Researcher: A tryptophan on a beta strand stands out in this site on an archaeal HicB family antitoxin, from a type II toxin-antitoxin system.

The target is: MSDGDPTERSSTDPDLPAGWTVWNDEPEGRRILAYRPDVFDGDEFPPACMPTLYVAAGAPNRPASEAEYGTTRVWRVEFFLEPEVELVPARTYDTREEAVAGARELAAEFARGELDYRGAYQVPREEYFDELDELTGE

The starting binder, a nanobody, is: QVQLVQSGGGLVQAGGSLRLSCAASVRSFFGFFVGWYRQAPGKQRELVADIISSRHADYADSGKGRFTISRDNAKNTVYLQMNRLKPEDTAVYYCHAVSIANDELDAWGQGTQVTVSS

The predicted pose of the binder on its target:
Amino acid sequence: MSDGDPTERSSTDPDLPAGWTVWNDEPEGRRILAYRPDVFDGDEFPPACMPTLYVAAGAPNRPASEAEYGTTRVWRVEFFLEPEVELVPARTYDTREEAVAGARELAAEFARGELDYRGAYQVPREEYFDELDELTGE
Amino acid sequence: QVQLVQSGGGLVQAGGSLRLSCAASVRSFFGFFVGWYRQAPGKQRELVADIISSRHADYADSGKGRFTISRDNAKNTVYLQMNRLKPEDTAVYYCHAVSIANDELDAWGQGTQVTVSS
């Protein structure tokens, strides 16, 4: 553990696993983590392929409404490789703190190469899978 | 590099509905954070709703429960459906897109007037 290690770029969080950055963090709201935005920048691989962890209030796949917002609050973590490709089923939590911790655990599993991104697709994406193999550590 | 063209808007009586559209003129704006903002006369521009994907939308309190943001990936278009409109919703509405990978890549739409009469 290294206290005080400097990070030069904004959105870098020293508590995150390698390759993950904080794209958006609203103090009592959403938190969005992006994996290797320097790789998925539109040159070789498009931003649409950038692995993303999304922490938000509310149940998965459920539009917010004024009535629902005023009753019960759950927190969800969604992990997607592309907007329509979930890597794991969405997870729900009772508090934001628990959801943030859950997202960090998923980020670490991904960075270690422990999640099966090939299984998330019906057709091969060989160049993409090869890049993910190279970026994640095993 | 991203050009956004807005449509929709206009004059509507309180309680009515409008649908705003924001179309990208590039191949795709997947990986963009797309939002709707509004600016009433004499006020600062404020976020109304934003969306990353069809399932990842968020709303400001002022329109929560009345407004729905949605995305049609085939048309590279984001919509704002506004229901039960109030005179307080009168403003110029702007769409904004910013790349998640490179936040220097952003674009604003030209703006569209929404006027809600009482």

Modeller: Every structure and binding outcome here is computed, not measured. Numbering runs sequentially along each chain, without an antibody scheme.

Researcher: The first round makes F30→N in the binder's CDR1 and A57→F in CDR2. F30 rests against target A48 and P83, while A57 grazes target Y54. Would this variant be expected to outcompete the starting design?

Modeller: No, it is predicted to lose, and both substitutions are dropped. No reliable pose emerges, so contacts cannot explain why.

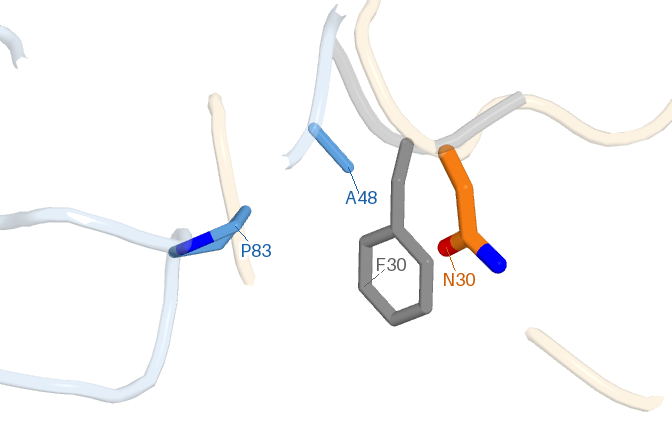
F30→N near target A48 and P83, with the old side chain gray, the new one orange and target residues blue. Each close-up shows one of several predicted models, with close polar atoms joined by dashes; the discussion ignores those that don't recur across predictions.

Researcher: Are F30→Y and F33→R bad news for predicted binding? F30 meets target A48 and P83, and F33 lies against target R30.

Modeller: Yes, they are modelled as bad news, so the starting design stays. The pose is uncertain, though an arginine beside target R30 could be repelled.

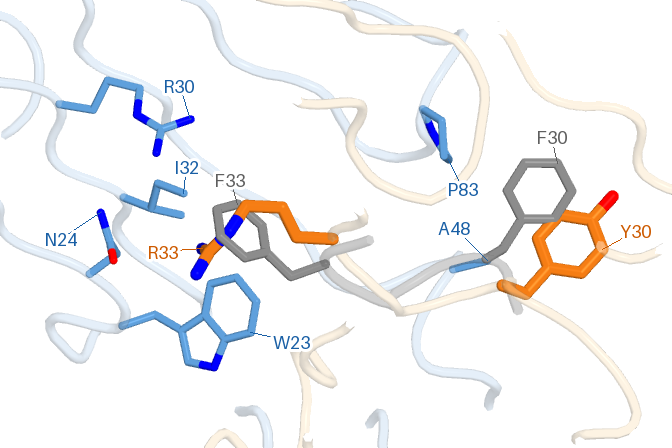
F33→R and F30→Y with target W23, R30, A48 and P83.

Researcher: R55 forms a salt bridge with target E86, and Y59 brushes target A64. Are R55→Y and Y59→F tolerated in the predictions?

Modeller: No, predicted affinity is lost, and neither is kept. Removing the charge pair may matter, but there is no dependable pose to check.

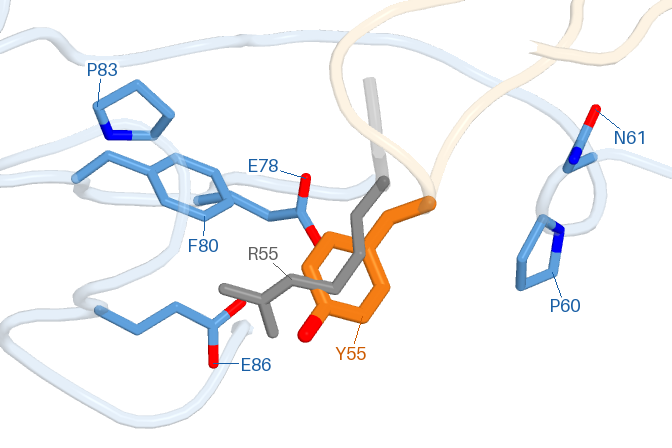
R55→Y with target N61, P83 and E86.

Researcher: Would F33→L with D58→E count as affinity-maturing in the model? Both old residues contact target R30, D58 through a salt bridge that leaves it near the like-charged target E26.

Modeller: Yes, the pair matures predicted affinity and becomes the best design so far. L33 settles against target W23. E58 leans on target R30 without the bridge and hydrogen-bonds to target Y54. Target W23 also gains a hydrogen bond from the binder's I100 backbone, while losing contact with binder D103. Leucine may suit the indole, and the longer acid may escape repulsion, but their contributions cannot be separated.

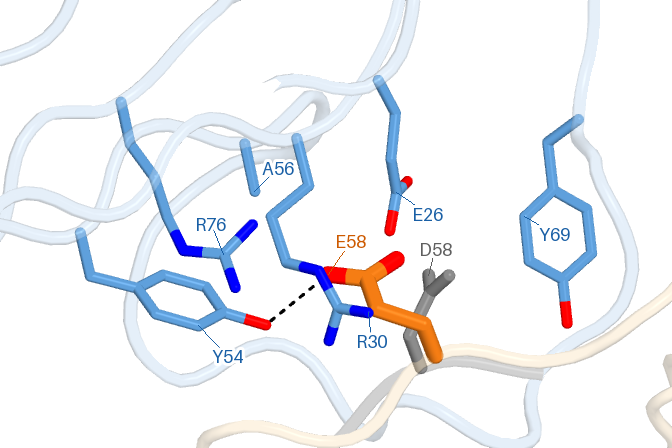
D58→E with target E26, R30 and Y54.

Researcher: Which way does computed affinity move with L33→I and D103→E? L33 sits against target W23, and D103 only just reaches target R9.

Modeller: Downward, in the prediction, so both are discarded. No convincing pose appears. Isoleucine's branching near the backbone might fit the tryptophan poorly.

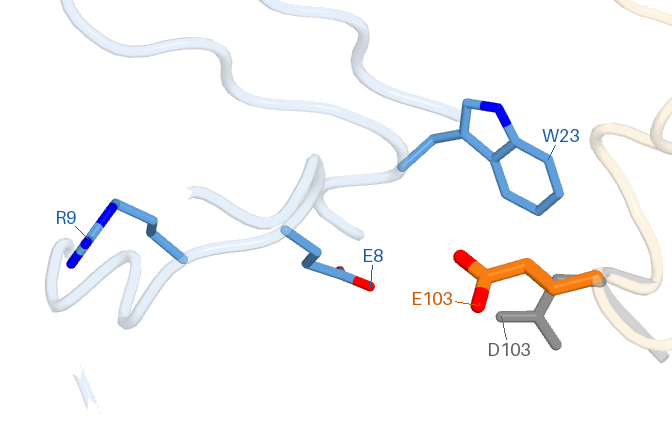
D103→E with target E8, R9 and W23.

Researcher: I52 contacts target Y54, while D106 in CDR3 has no stable partner. With I52→L and D106→E, does the binder lose or gain predicted affinity?

Modeller: It is predicted to gain, and both carry forward. L52 still meets target Y54, and E106 remains unengaged. Leucine may fit the ring better, but the contacts leave the gain unexplained.

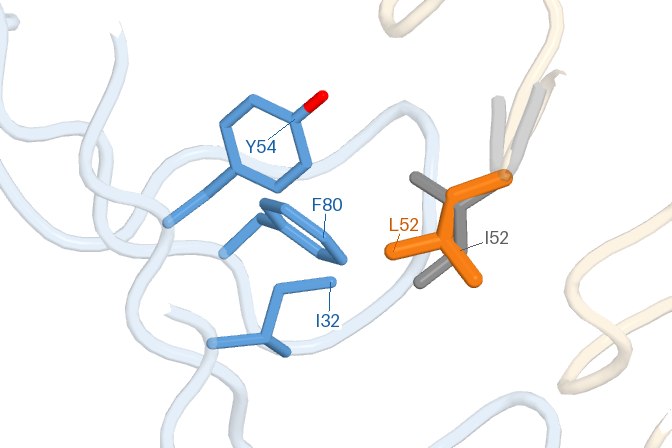
I52→L with target I32, Y54 and F80.

Researcher: Would a variant with F30→S and R55→Y be expected to outcompete the best design so far? F30 covers target A48 and P83. R55 now pairs with target E84 and E86 and hydrogen-bonds to the target's P83 backbone.

Modeller: Plausibly not; they are modelled as about evenly matched, so nothing changes. S30 skims target A48, Y55 rests on target N61, and binder L52 adds target F80. New packing may offset the lost polar bonds.

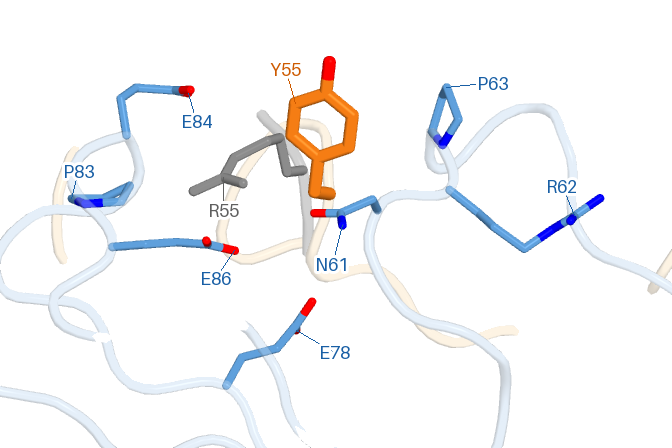
R55→Y with target N61, P83, E84 and E86.

Researcher: Is F29→L with F30→S bad news for modelled binding? F29 has no lasting target contact, and F30 still lies on target A48 and P83.

Modeller: No, the prediction is good news, and both are kept. L29 also lacks a steady partner, and S30 lightly touches target P47 and A48. The ring at binder position 30 looks dispensable, although these contacts do not account for an improvement.

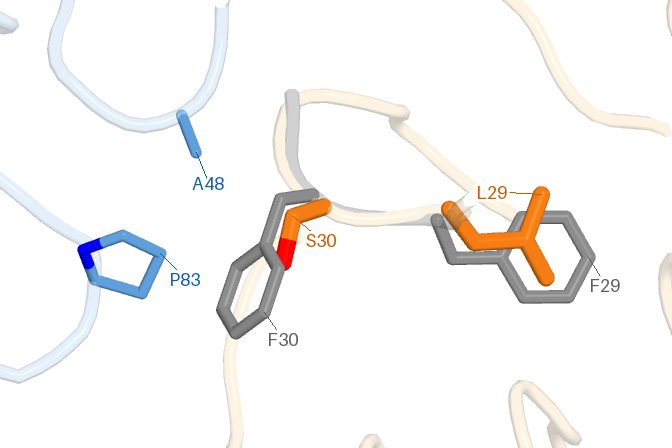
F30→S and F29→L with target A48 and P83.

Researcher: In CDR2, S54 hydrogen-bonds to target E84, and R55 pairs with target E86. Are S54→H and R55→S tolerated without loss of predicted affinity?

Modeller: No, computed affinity falls, and the pair is dropped. H54 hardly reaches target E84, and S55 only grazes target R76 and E84. Giving up both bonds to this acidic loop with little in return probably costs the design.

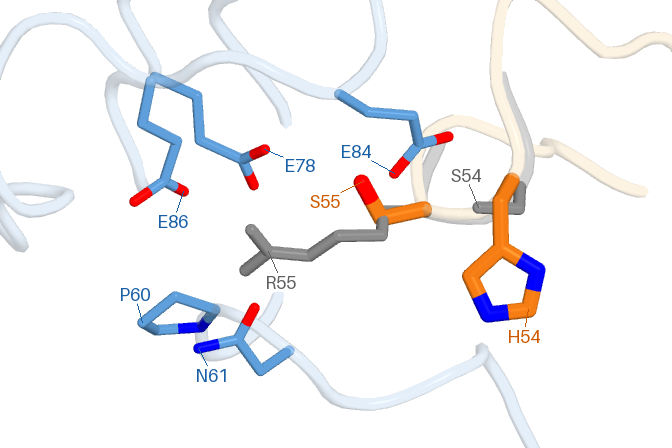
R55→S and S54→H with target N61, E84 and E86.

Researcher: Would the model consider S54→F with D103→P affinity-maturing? S54 bonds to target E84, while D103 brushes target S10 and W23.

Modeller: No, it erodes predicted affinity, so neither stays. F54 finds no stable contact, and P103 skims target W23. Binder A101 picks up target P37, but binder V98 loses target R9. An unrewarded aromatic group or a proline constraining CDR3 could be responsible.

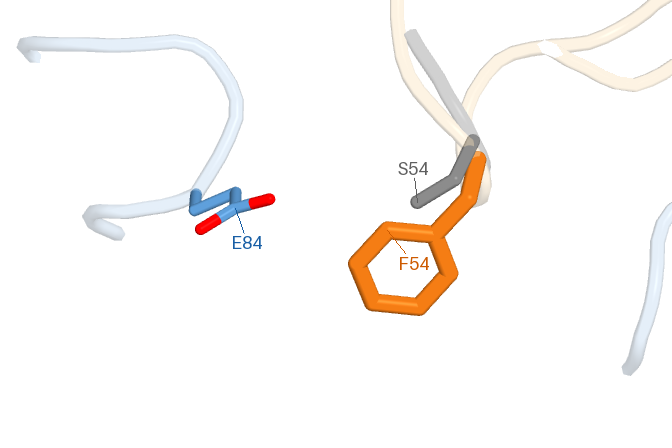
S54→F with target E84.

Researcher: H56 nestles against target Y54 and F80 and hydrogen-bonds to target E78. S99 grazes target W23. Where does predicted affinity go with H56→N and S99→D?

Modeller: Steeply downward, as computed, and both are rejected. The variant has no trustworthy pose. Asparagine may fail to replace a ring that both packs and bonds, and aspartate may sit poorly by the tryptophan.

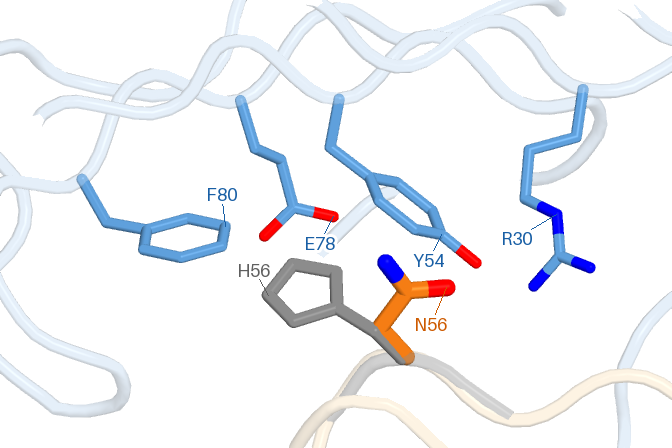
H56→N, laid onto the earlier design's pose, with target Y54, E78 and F80.

Researcher: Do S53→T and S54→Y lose or gain modelled affinity? S53 touches target P83, and S54 has its hydrogen bond to target E84.

Modeller: They bring a predicted gain, making this the best design so far. T53 contacts target F80 and P83, and binder Y54 lies against that same proline. The added methyl group and ring-on-proline packing plausibly outweigh the lost hydrogen bond, though neither substitution is tested alone.

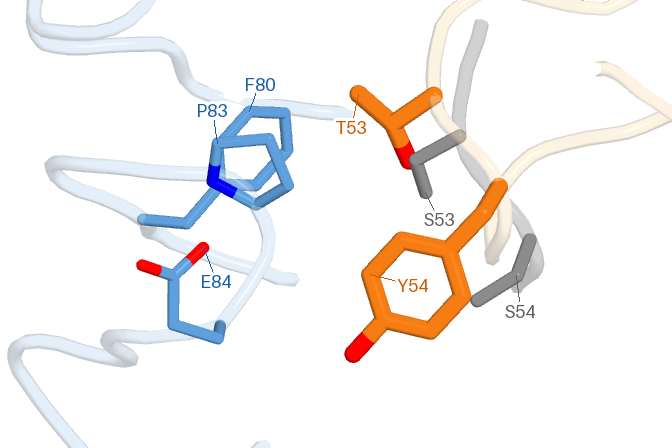
S53→T and S54→Y with target F80, P83 and E84.

Researcher: D50 forms a salt bridge with target R30, close to target E26, and A101 rests on target P47. Would D50→E with A101→R be expected to outcompete the best design so far?

Modeller: No, it is predicted to lose by a wide margin and is set aside. E50 keeps both the bridge and the acidic neighbour. R101 meets target P37 and forms a salt bridge with target D41. The pose shifts, with binder Y54 bonding to target E84 and binder Y59 losing its packing against target A64. The longer side chains may displace the binder at a cost the new bonds cannot repay.

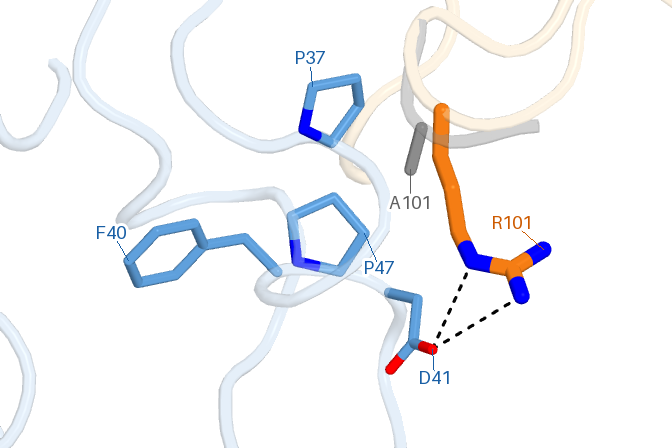
A101→R with target P37, F40, D41 and P47.

Researcher: Are L33→E and H56→A bad news for computed binding? L33 contacts target W23, and H56 engages target Y54, F80 and E78.

Modeller: Yes, very bad news in the prediction, so neither is adopted. Without a reliable pose, I can only infer that placing a charge by the indole, removing the histidine ring, or both, does the damage.

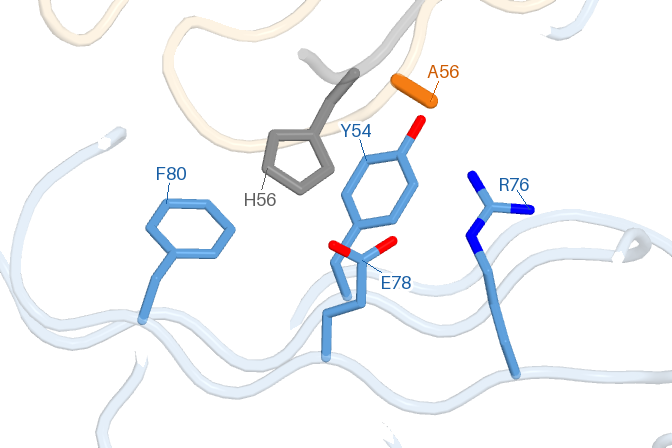
H56→A, laid onto the earlier design's pose, with target Y54, E78 and F80.

Researcher: L33 lies against target W23, and Y59 against the target's helical A64 and S65. Does the model tolerate L33→H with Y59→Q?

Modeller: No, much predicted affinity is lost, and both are dropped. The pose is unresolved, but these more polar replacements may weaken packing at either patch.

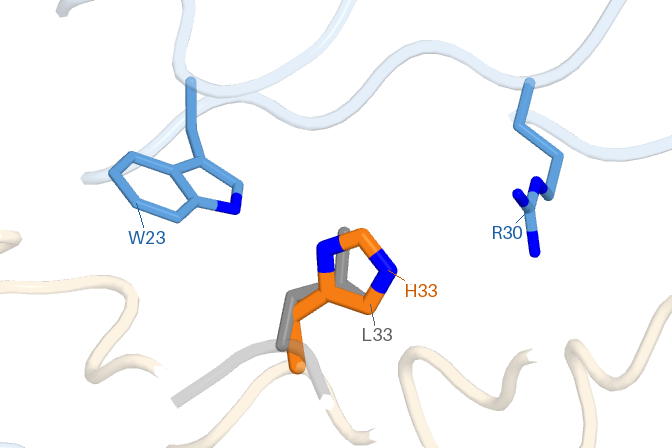
L33→H with target W23 and R30.

Researcher: Which design is best overall?

Modeller: The one from round twelve, carrying F29→L, F30→S, F33→L, I52→L, S53→T, S54→Y, D58→E and D106→E. It is predicted to bind far better than the start, with a confidently modelled interface.

Its sequence is: QVQLVQSGGGLVQAGGSLRLSCAASVRSLSGFLVGWYRQAPGKQRELVADILTYRHAEYADSGKGRFTISRDNAKNTVYLQMNRLKPEDTAVYYCHAVSIANDELEAWGQGTQVTVSS

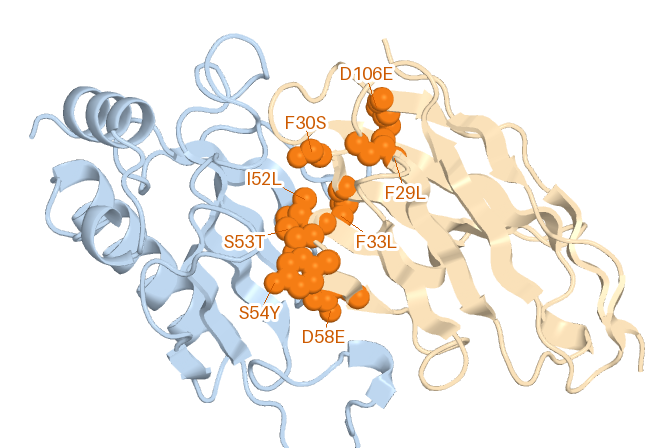
The whole final complex, with the target pale blue, the binder pale orange and side chains that differ from the start as orange spheres.

Researcher: What does this target want from a binder?

Modeller: The predictions favor aliphatic side chains around target W23: binder L33, V98 and I100, supported by backbone hydrogen bonds from S99 and I100. Across target Y54, F80 and P83, they favor close packing by binder L52, T53 and Y54, plus H56, whose ring also bonds to target E78.

Complementary charges complete the modelled interface: binder D50 with target R30, binder R55 with target E86, and binder E58 with target R76. The binder's aromatic Y59 covers the helix, and its small A101 fits against target P47, while position 30 needs no ring.

Because substitutions come in pairs, individual blame is tentative. Still, the predictions argue against charged, polar or beta-branched residues at binder position 33, against removing the ring at 56 or 59, and against lengthening 50 and 101 together, even for an extra salt bridge.